Researcher: The target is the bacterial microcompartment shell protein EutL from Escherichia coli: MPALDLIRPSVTAMRVIASVNADFARELKLPPHIRSLGLISADSDDVTYIAADEATKQAMVEVVYGRSLYAGAAHGPSPTAGEVLIMLGGPNPAEVRAGLDAMIAHIENGAAFQWANDAQDTAFLAHVVSRTGSYLSSTAGITLGDPMAYLVAPPLEATYGIDAALKSADVQLATYVPPPSETNYSAAFLTGSQAACKAACNAFTDAVLEIARNPIQRA

The starting nanobody, numbered sequentially along its chain, is: EVQLVESGGGLVQPGGSLRLSCAASGFTISNYTPSWVRQAPGKGLEWIGTINQNGRTAYNPSLKSLVTISRDNSKNTLYLQMNSLRAEDTATYYCAAYPYAYIFEPSDYTEYWGQGTTVTVSS

Folding the sequences together gives this model.
Amino acid sequence: MPALDLIRPSVTAMRVIASVNADFARELKLPPHIRSLGLISADSDDVTYIAADEATKQAMVEVVYGRSLYAGAAHGPSPTAGEVLIMLGGPNPAEVRAGLDAMIAHIENGAAFQWANDAQDTAFLAHVVSRTGSYLSSTAGITLGDPMAYLVAPPLEATYGIDAALKSADVQLATYVPPPSETNYSAAFLTGSQAACKAACNAFTDAVLEIARNPIQRA
Amino acid sequence: EVQLVESGGGLVQPGGSLRLSCAASGFTISNYTPSWVRQAPGKGLEWIGTINQNGRTAYNPSLKSLVTISRDNSKNTLYLQMNSLRAEDTATYYCAAYPYAYIFEPSDYTEYWGQGTTVTVSS
Repeated sequence: MPALDLIRPSVTAMRVIASVNADFARELKLPPHIRSLGLISADSDDVTYIAADEATKQAMVEVVYGRSLYAGAAHGPSPTAGEVLIMLGGPNPAEVRAGLDAMIAHIENGAAFQWANDAQDTAFLAHVVSRTGSYLSSTAGITLGDPMAYLVAPPLEATYGIDAALKSADVQLATYVPPPSETNYSAAFLTGSQAACKAACNAFTDAVLEIARNPIQRA
Repeated sequence: EVQLVESGGGLVQPGGSLRLSCAASGFTISNYTPSWVRQAPGKGLEWIGTINQNGRTAYNPSLKSLVTISRDNSKNTLYLQMNSLRAEDTATYYCAAYPYAYIFEPSDYTEYWGQGTTVTVSS
């Protein structure tokens, strides 16, 4: 069982702006209830997007910015650049701090990519978001609180695995991120009951592992 | 069509109380970040407070003891309760619904404003 080893990401930088300068807030076009910012970068974008969604459930914060950076930390201008930058906006520093703490906890202990083989050359994500917050529900175009299967793999594995996941349970395809992408991964958000999302994640995982064990299907 | 309509304004004596309503149509208010904002005569806009999708509230510190924001999702309506009103609370009161802000990028969603309701605090 060396396959499925977790690929645990790290936070690469974190800061709180307790009160955003008024001129800067105007330049950023922040709405009046967003008076504090929490800044966090990490070395896994999808895990960090899931963590940001968790923060919206744990504190009065919104994700006001979330972008994957080019080529991740290996090609960033500094070790603190990471693969992603998230900005949480909130009404005061206490809410923003609580949101950042929730993000850190999830990055350290929550969702993670996994290796599909012992060679550690194929990574994928199949994670159940049991109850989406404002970030992932809005991104996927589903109702706040609906469950989600968050699926990511290389393009062939994702294409095969998404089809398998949709066939395995009563889930609907909410969002599809087709190849090519900046990271050369493909993704989907599926929605349904928590149990259906779990079954879909399991089917996706099995499909990715199948390809890793036997890349060329023979007659 | 998206609309926000404030009501409940009027004349009230100092020390009095008033409850404003903001009825939303054409969208579900719980999918936005609704806020109350006011503008006193000859002054700029002043943020009063906000309620998020989880029902948590935050208020302008200068107004915190005077106001309470609530909502009724079944009626798609936002409320502002104001107590111990003073002459300086005379203003036009607006509700606004903010989509989740995404700085540096265009949004397919826009913020929505009501036309406002006037509260006059006078003896």

Modeller: Every structure and outcome here is a computed prediction, with no measured affinity behind it.

Researcher: What does p.Tyr102Pro do in the binder's CDR3?

Modeller: It is predicted to be neutral. Tyr102 lies against target Val64, Tyr65 and Gly66 and hydrogen-bonds to the Gly66 backbone, whereas proline only grazes target Val63 and Val64. The tyrosine's contacts therefore seem dispensable. The starting design remains the baseline, meaning the best design so far, on which each mutant is built.

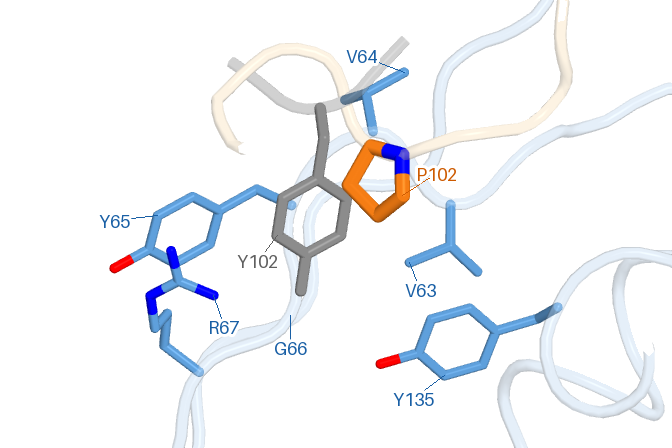
The p.Tyr102Pro site, with the old side chain gray, the new one orange, and target residues including Val64, Tyr65 and Gly66 blue. These views use one predicted model apiece and draw its polar contacts as dashes; some don't hold up in repeat predictions, and the text doesn't count them.

Researcher: What about p.Arg56Met + p.Pro99Arg, in CDR2 and CDR3?

Modeller: Predicted affinity is higher, and both replacements enter the baseline. Met56 keeps the packing against target Ala59 and Met60, a nonpolar patch suited to methionine, but gives up a salt bridge to target Glu95. Pro99 has no stable partner, while the longer, polar Arg99 hydrogen-bonds to target Ser138. The binder also shifts: its Ile103 reaches target Tyr49 and Thr139, and its Thr33 loses a hydrogen bond to target Glu62. The gain cannot be assigned to either replacement alone.

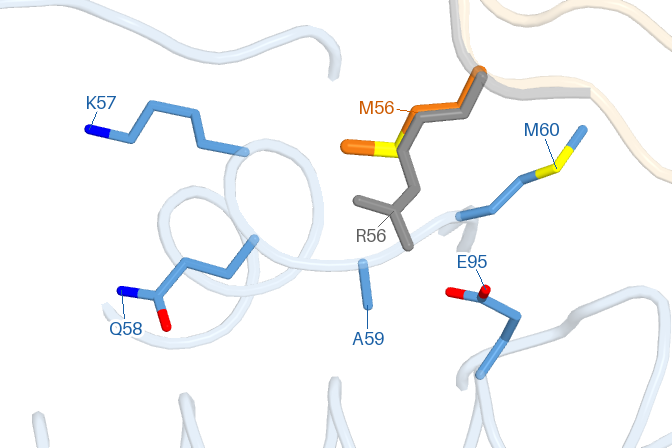
The p.Arg56Met site with target Ala59, Met60 and Glu95.

Researcher: How does p.Ser107Gln fare in CDR3?

Modeller: It comes out about level in the prediction and is not kept. Serine makes no lasting contact, whereas glutamine reaches target Tyr65 and hydrogen-bonds to the backbone of target Gly66. Binder Tyr102 gains packing too, but binder Ile103 leaves target Tyr49 and Thr139, and binder Phe104 leaves target Phe189. The gains and losses may cancel.

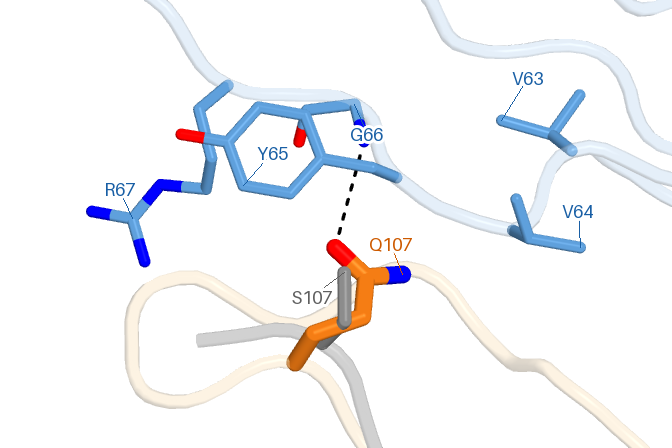
The p.Ser107Gln site with target Val64, Tyr65 and Gly66.

Researcher: And p.Thr33Lys + p.Thr50Trp, in CDR1 and CDR2?

Modeller: This mutant is expected to be a far weaker binder, so the baseline stands. Both threonines touch target His33, with Thr33 also against target Glu62 and Thr50 against target Met60. The mutant cannot be placed reliably, so its contacts are unknown. Larger side chains may crowd this patch, though either or both could be responsible.

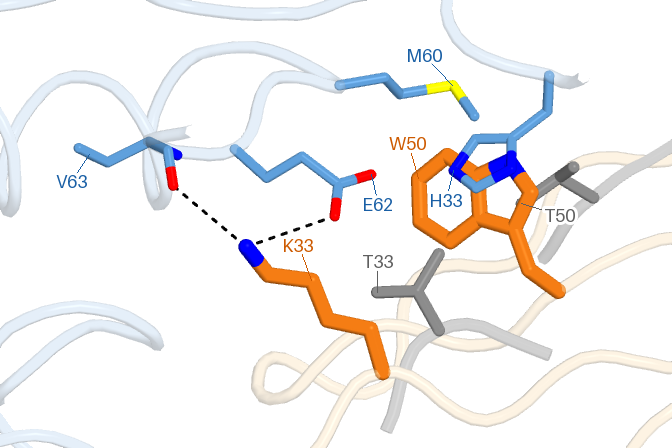
The p.Thr33Lys + p.Thr50Trp sites with target His33, Met60 and Glu62.

Researcher: What happens with p.Thr57Leu in CDR2?

Modeller: Predicted affinity is essentially unchanged, and threonine stays. Either side chain only brushes target Met60, so leucine's extra nonpolar surface probably has little to cover. Elsewhere, binder Tyr102 gains a hydrogen bond to the target Val64 backbone, while binder Arg99 loses its bond to target Ser138.

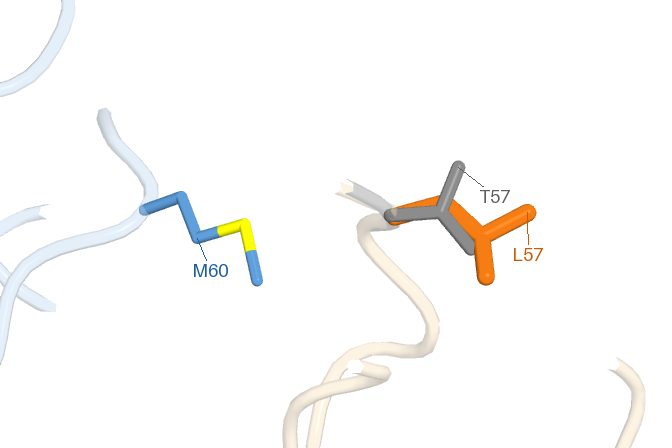
The p.Thr57Leu site beside target Met60.

Researcher: What does p.Tyr102Pro do on the present baseline?

Modeller: It comes out slightly ahead in the prediction and is kept. In the shifted pose, Tyr102 only skims target Tyr135 and Thr139, while proline rests against Thr139. Its compact ring, which restricts the backbone, may suit this arrangement of CDR3. The same replacement is neutral in the starting design, so its value appears to depend on its surroundings.

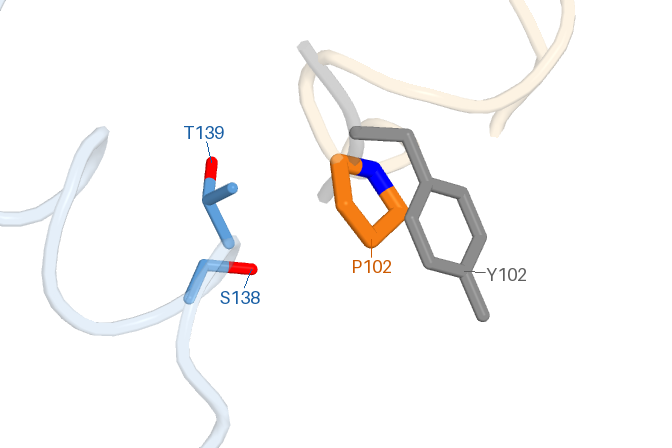
The p.Tyr102Pro site with target Ser138 and Thr139.

Researcher: How about p.Asn54Val in CDR2?

Modeller: It is predicted to be deleterious and is dropped. The Asn54 amide hydrogen-bonds to the backbone of target Thr56. Valine's side chain cannot do that and meets target Leu144 instead. Binder Asn52 also loses contact with target Met60, and binder Met56 with target Ala59. The new nonpolar contact apparently fails to repay those losses.

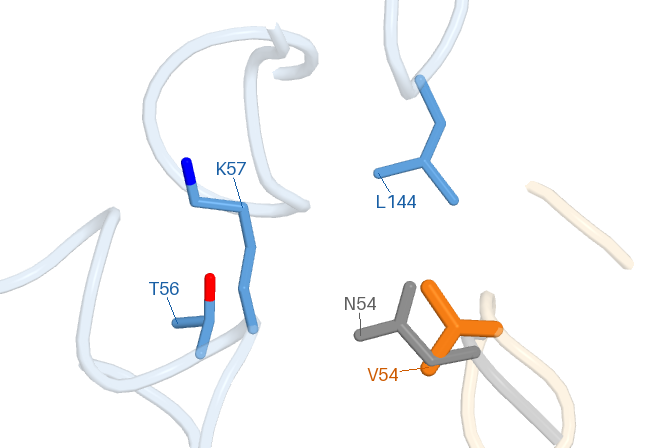
The p.Asn54Val site with target Thr56, Lys57 and Leu144.

Researcher: What comes of p.Thr33Gln + p.Arg99Thr, in CDR1 and CDR3?

Modeller: Predicted affinity is much lower, and neither is kept. In the baseline, Thr33 sits against target His33 and Glu62, while Arg99 only lightly touches target Ser138. No trustworthy pose emerges for the mutant. As with lysine, lengthening binder residue 33 accompanies a large loss, which suggests limited room, but neither mutant isolates that position.

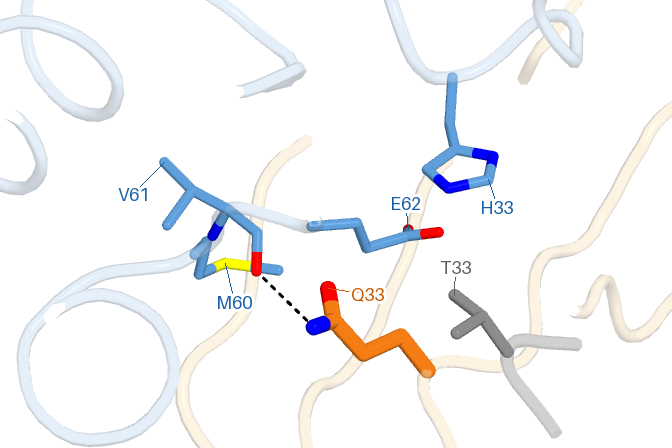
The p.Thr33Gln site with target His33, Met60 and Glu62.

Researcher: And p.Pro102Tyr + p.Ile103Gly in CDR3?

Modeller: The pair is predicted to be neutral, leaving the baseline as it is. Ile103 lies against target Tyr49, Tyr135 and Thr139, with a backbone hydrogen bond to Thr139, and glycine retains only a faint touch on Thr139. Tyr102, however, extends proline's Thr139 contact to target Val63, Tyr135 and Ser138, with hydrogen bonds to Val63 and Ser138. One position may be compensating for its neighbour.

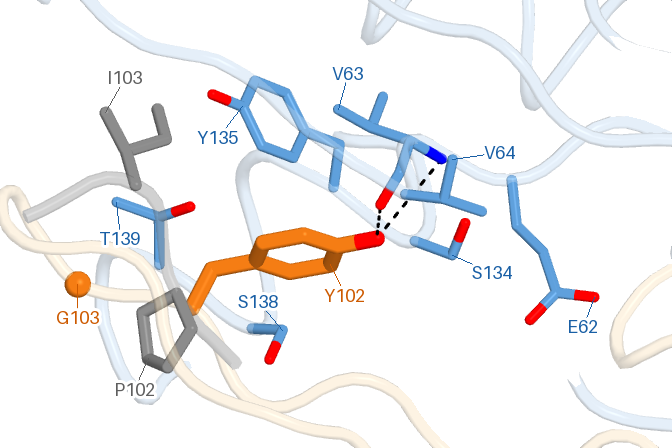
The p.Pro102Tyr + p.Ile103Gly sites with target Val63, Tyr135, Ser138 and Thr139.

Researcher: What about p.Ala58Phe + p.Pro102Glu + p.Phe104Trp, across CDR2 and CDR3?

Modeller: It falls far behind in the prediction and is discarded. In the baseline, Ala58 fits against target Met60 and Pro91, Pro102 against target Thr139, and Phe104 against target Thr139, Val177 and Phe189. The mutant's placement is too uncertain to read. Added bulk at 58 or 104 could interfere, as could a charge at 102, and these causes cannot be separated.

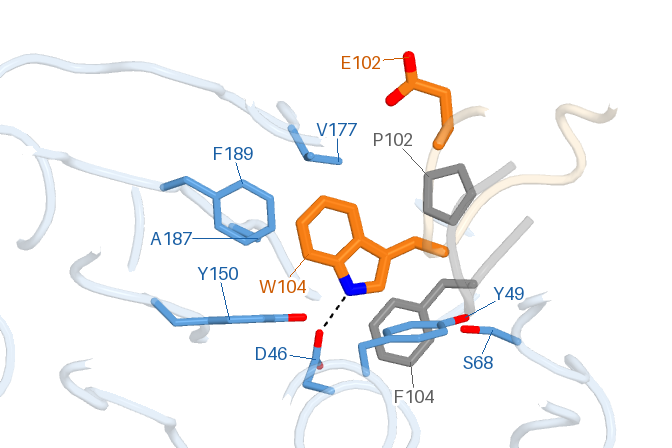
The p.Pro102Glu + p.Phe104Trp sites, with the old binder laid onto the new pose, near target Asp46, Tyr49, Val177 and Phe189.

Researcher: How does p.Thr50Asp + p.Glu105Trp fare, in the same loops?

Modeller: A much weaker binder is expected, so neither is adopted. Thr50 contacts target His33 and Met60, whereas Glu105 scarcely reaches target Arg67. With no dependable pose for the mutant, any explanation is tentative. Burying a charge beside target Met60 could be costly, but the tryptophan may also contribute.

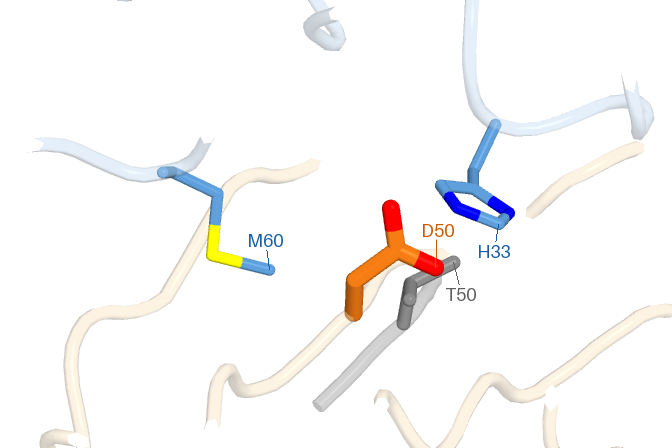
The p.Thr50Asp site with target His33 and Met60.

Researcher: What happens with p.Pro106Tyr + p.Ser107Gln + p.Tyr109Leu in CDR3?

Modeller: The combination is predicted to be beneficial and becomes the baseline. Tyr106, like proline, only grazes target Arg67. Gln107 settles against target Val64 and Tyr65, which serine merely brushes. Leu109 trades tyrosine's contact with target Lys29 for target Pro31, a reasonable nonpolar match. Closer packing may explain the gain, but p.Ser107Gln alone is neutral on an earlier baseline, and no single replacement can take the credit.

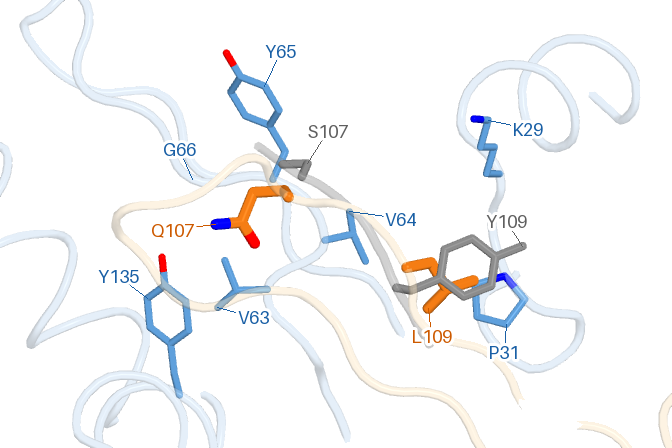
The p.Ser107Gln + p.Tyr109Leu sites with target Lys29, Pro31, Val64 and Tyr65.

Researcher: And p.Tyr98Phe + p.Glu105Gly + p.Thr110Ile, also in CDR3?

Modeller: Predicted affinity hardly moves, and none is carried forward. Phe98 covers target Pro31, Pro32 and His33 as tyrosine does, suggesting that the ring matters more than the hydroxyl. Gly105 lightly touches target Gly66 and Arg67, where glutamate now has no stable contact, and binder residue 110 stays unengaged. Elsewhere, small gains in packing may offset binder Ile103 losing target Tyr49 and Tyr135 and its hydrogen bond to target Thr139.

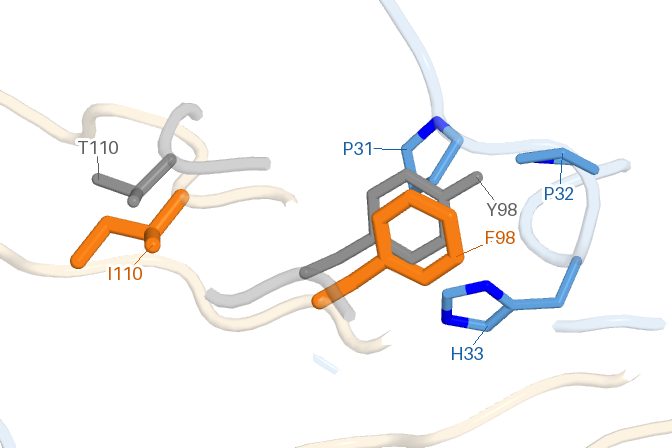
The p.Tyr98Phe + p.Thr110Ile sites with target Pro31, Pro32 and His33.

Researcher: What does p.Asn52Val do in CDR2?

Modeller: It is predicted to be strongly deleterious, so asparagine stays. Both side chains lie against target Met60, so the local contact does not explain the loss. Although some contacts appear elsewhere, binder Thr50 loses Met60 and binder Tyr98 loses target Pro32 and His33. Branched, nonpolar valine may disturb how the binder seats on this patch.

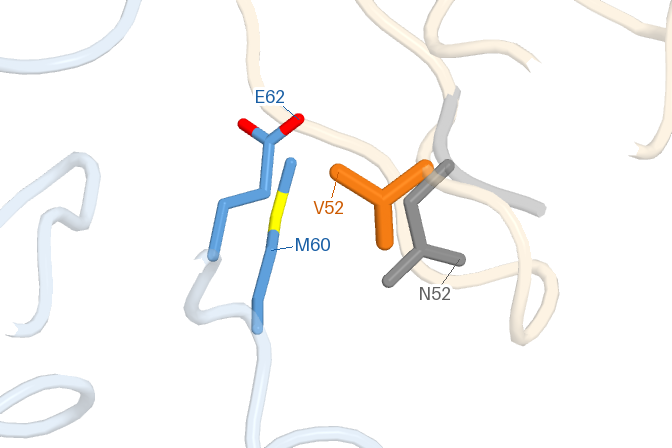
The p.Asn52Val site with target Met60 and Glu62.

Researcher: How about p.Arg99Tyr + p.Gln107Leu in CDR3?

Modeller: This mutant comes out behind in the prediction and is not kept. Tyr99 preserves arginine's hydrogen bond to target Ser138, and Leu107 keeps glutamine's packing on target Val64 and Tyr65 while adding Val63. Those contacts offer no clear cause. Binder Ile103 loses its backbone hydrogen bond to target Thr139, which may matter, although binder Tyr100 gains one to target Ser138.

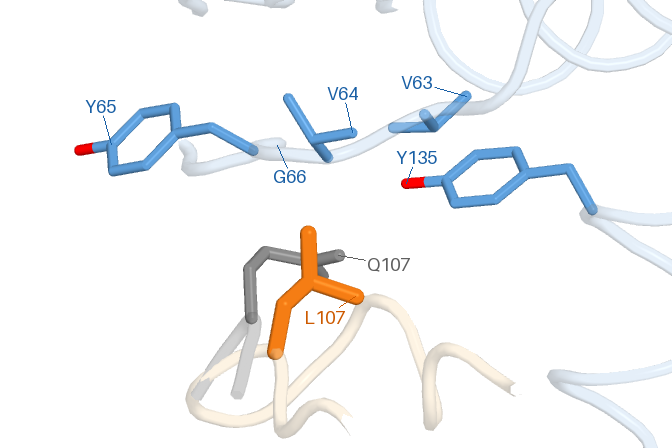
The p.Gln107Leu site with target Val63, Val64 and Tyr65.

Researcher: What comes of p.Ile103Phe in CDR3?

Modeller: It is expected to bind about equally well, and isoleucine stays. Phenylalanine keeps the contacts with target Tyr49, Tyr135 and Thr139 but loses the backbone hydrogen bond to Thr139. It also reaches target Phe189, which binder Phe104 gives up. This aromatic patch seems to accept a larger hydrophobic side chain by redistributing contacts.

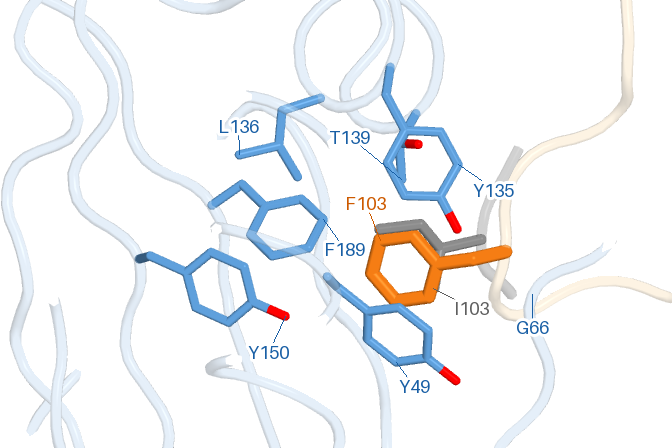
The p.Ile103Phe site with target Tyr49, Tyr135, Thr139 and Phe189.

Researcher: Which design is best overall?

Modeller: The one carrying p.Arg56Met + p.Pro99Arg + p.Tyr102Pro + p.Pro106Tyr + p.Ser107Gln + p.Tyr109Leu. It comes out far ahead of the start in the prediction, with moderate confidence in its modelled interface.

Its sequence is: EVQLVESGGGLVQPGGSLRLSCAASGFTISNYTPSWVRQAPGKGLEWIGTINQNGMTAYNPSLKSLVTISRDNSKNTLYLQMNSLRAEDTATYYCAAYRYAPIFEYQDLTEYWGQGTTVTVSS

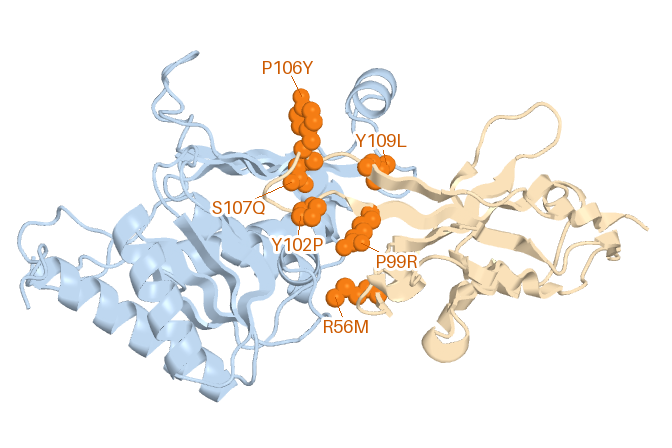
The whole final complex, with the target pale blue, the binder pale orange, and side chains that differ from the start as orange spheres.

Researcher: What does this target want from a binder?

Modeller: Around target His33 and Met60, the predictions favor compact binder residues: Thr33, Thr50, Asn52 and Ala58, flanked by nonpolar Met56 and framework Trp47. Binder Asn54 adds a hydrogen bond to the target backbone. Single replacements support both asparagines, whereas the evidence for the threonines and alanine comes only from combinations.

In CDR3, the favored design places an aromatic ring at 98, along with Tyr100 and Leu109, against target Pro31. Hydrophobic residues at binder 103 and 104 cover target Tyr49, Tyr135, Val177 and Phe189. Binder Arg99 hydrogen-bonds to target Ser138, binder Gln107 lies along target Val64 and Tyr65, and proline is slightly preferred at binder 102 in the shifted pose.

The predictions argue against valine at binder 52 or 54 and, less certainly, against added bulk or charge at 33 and 50 or a large ring at 58. They give little reward for new contacts that displace existing ones.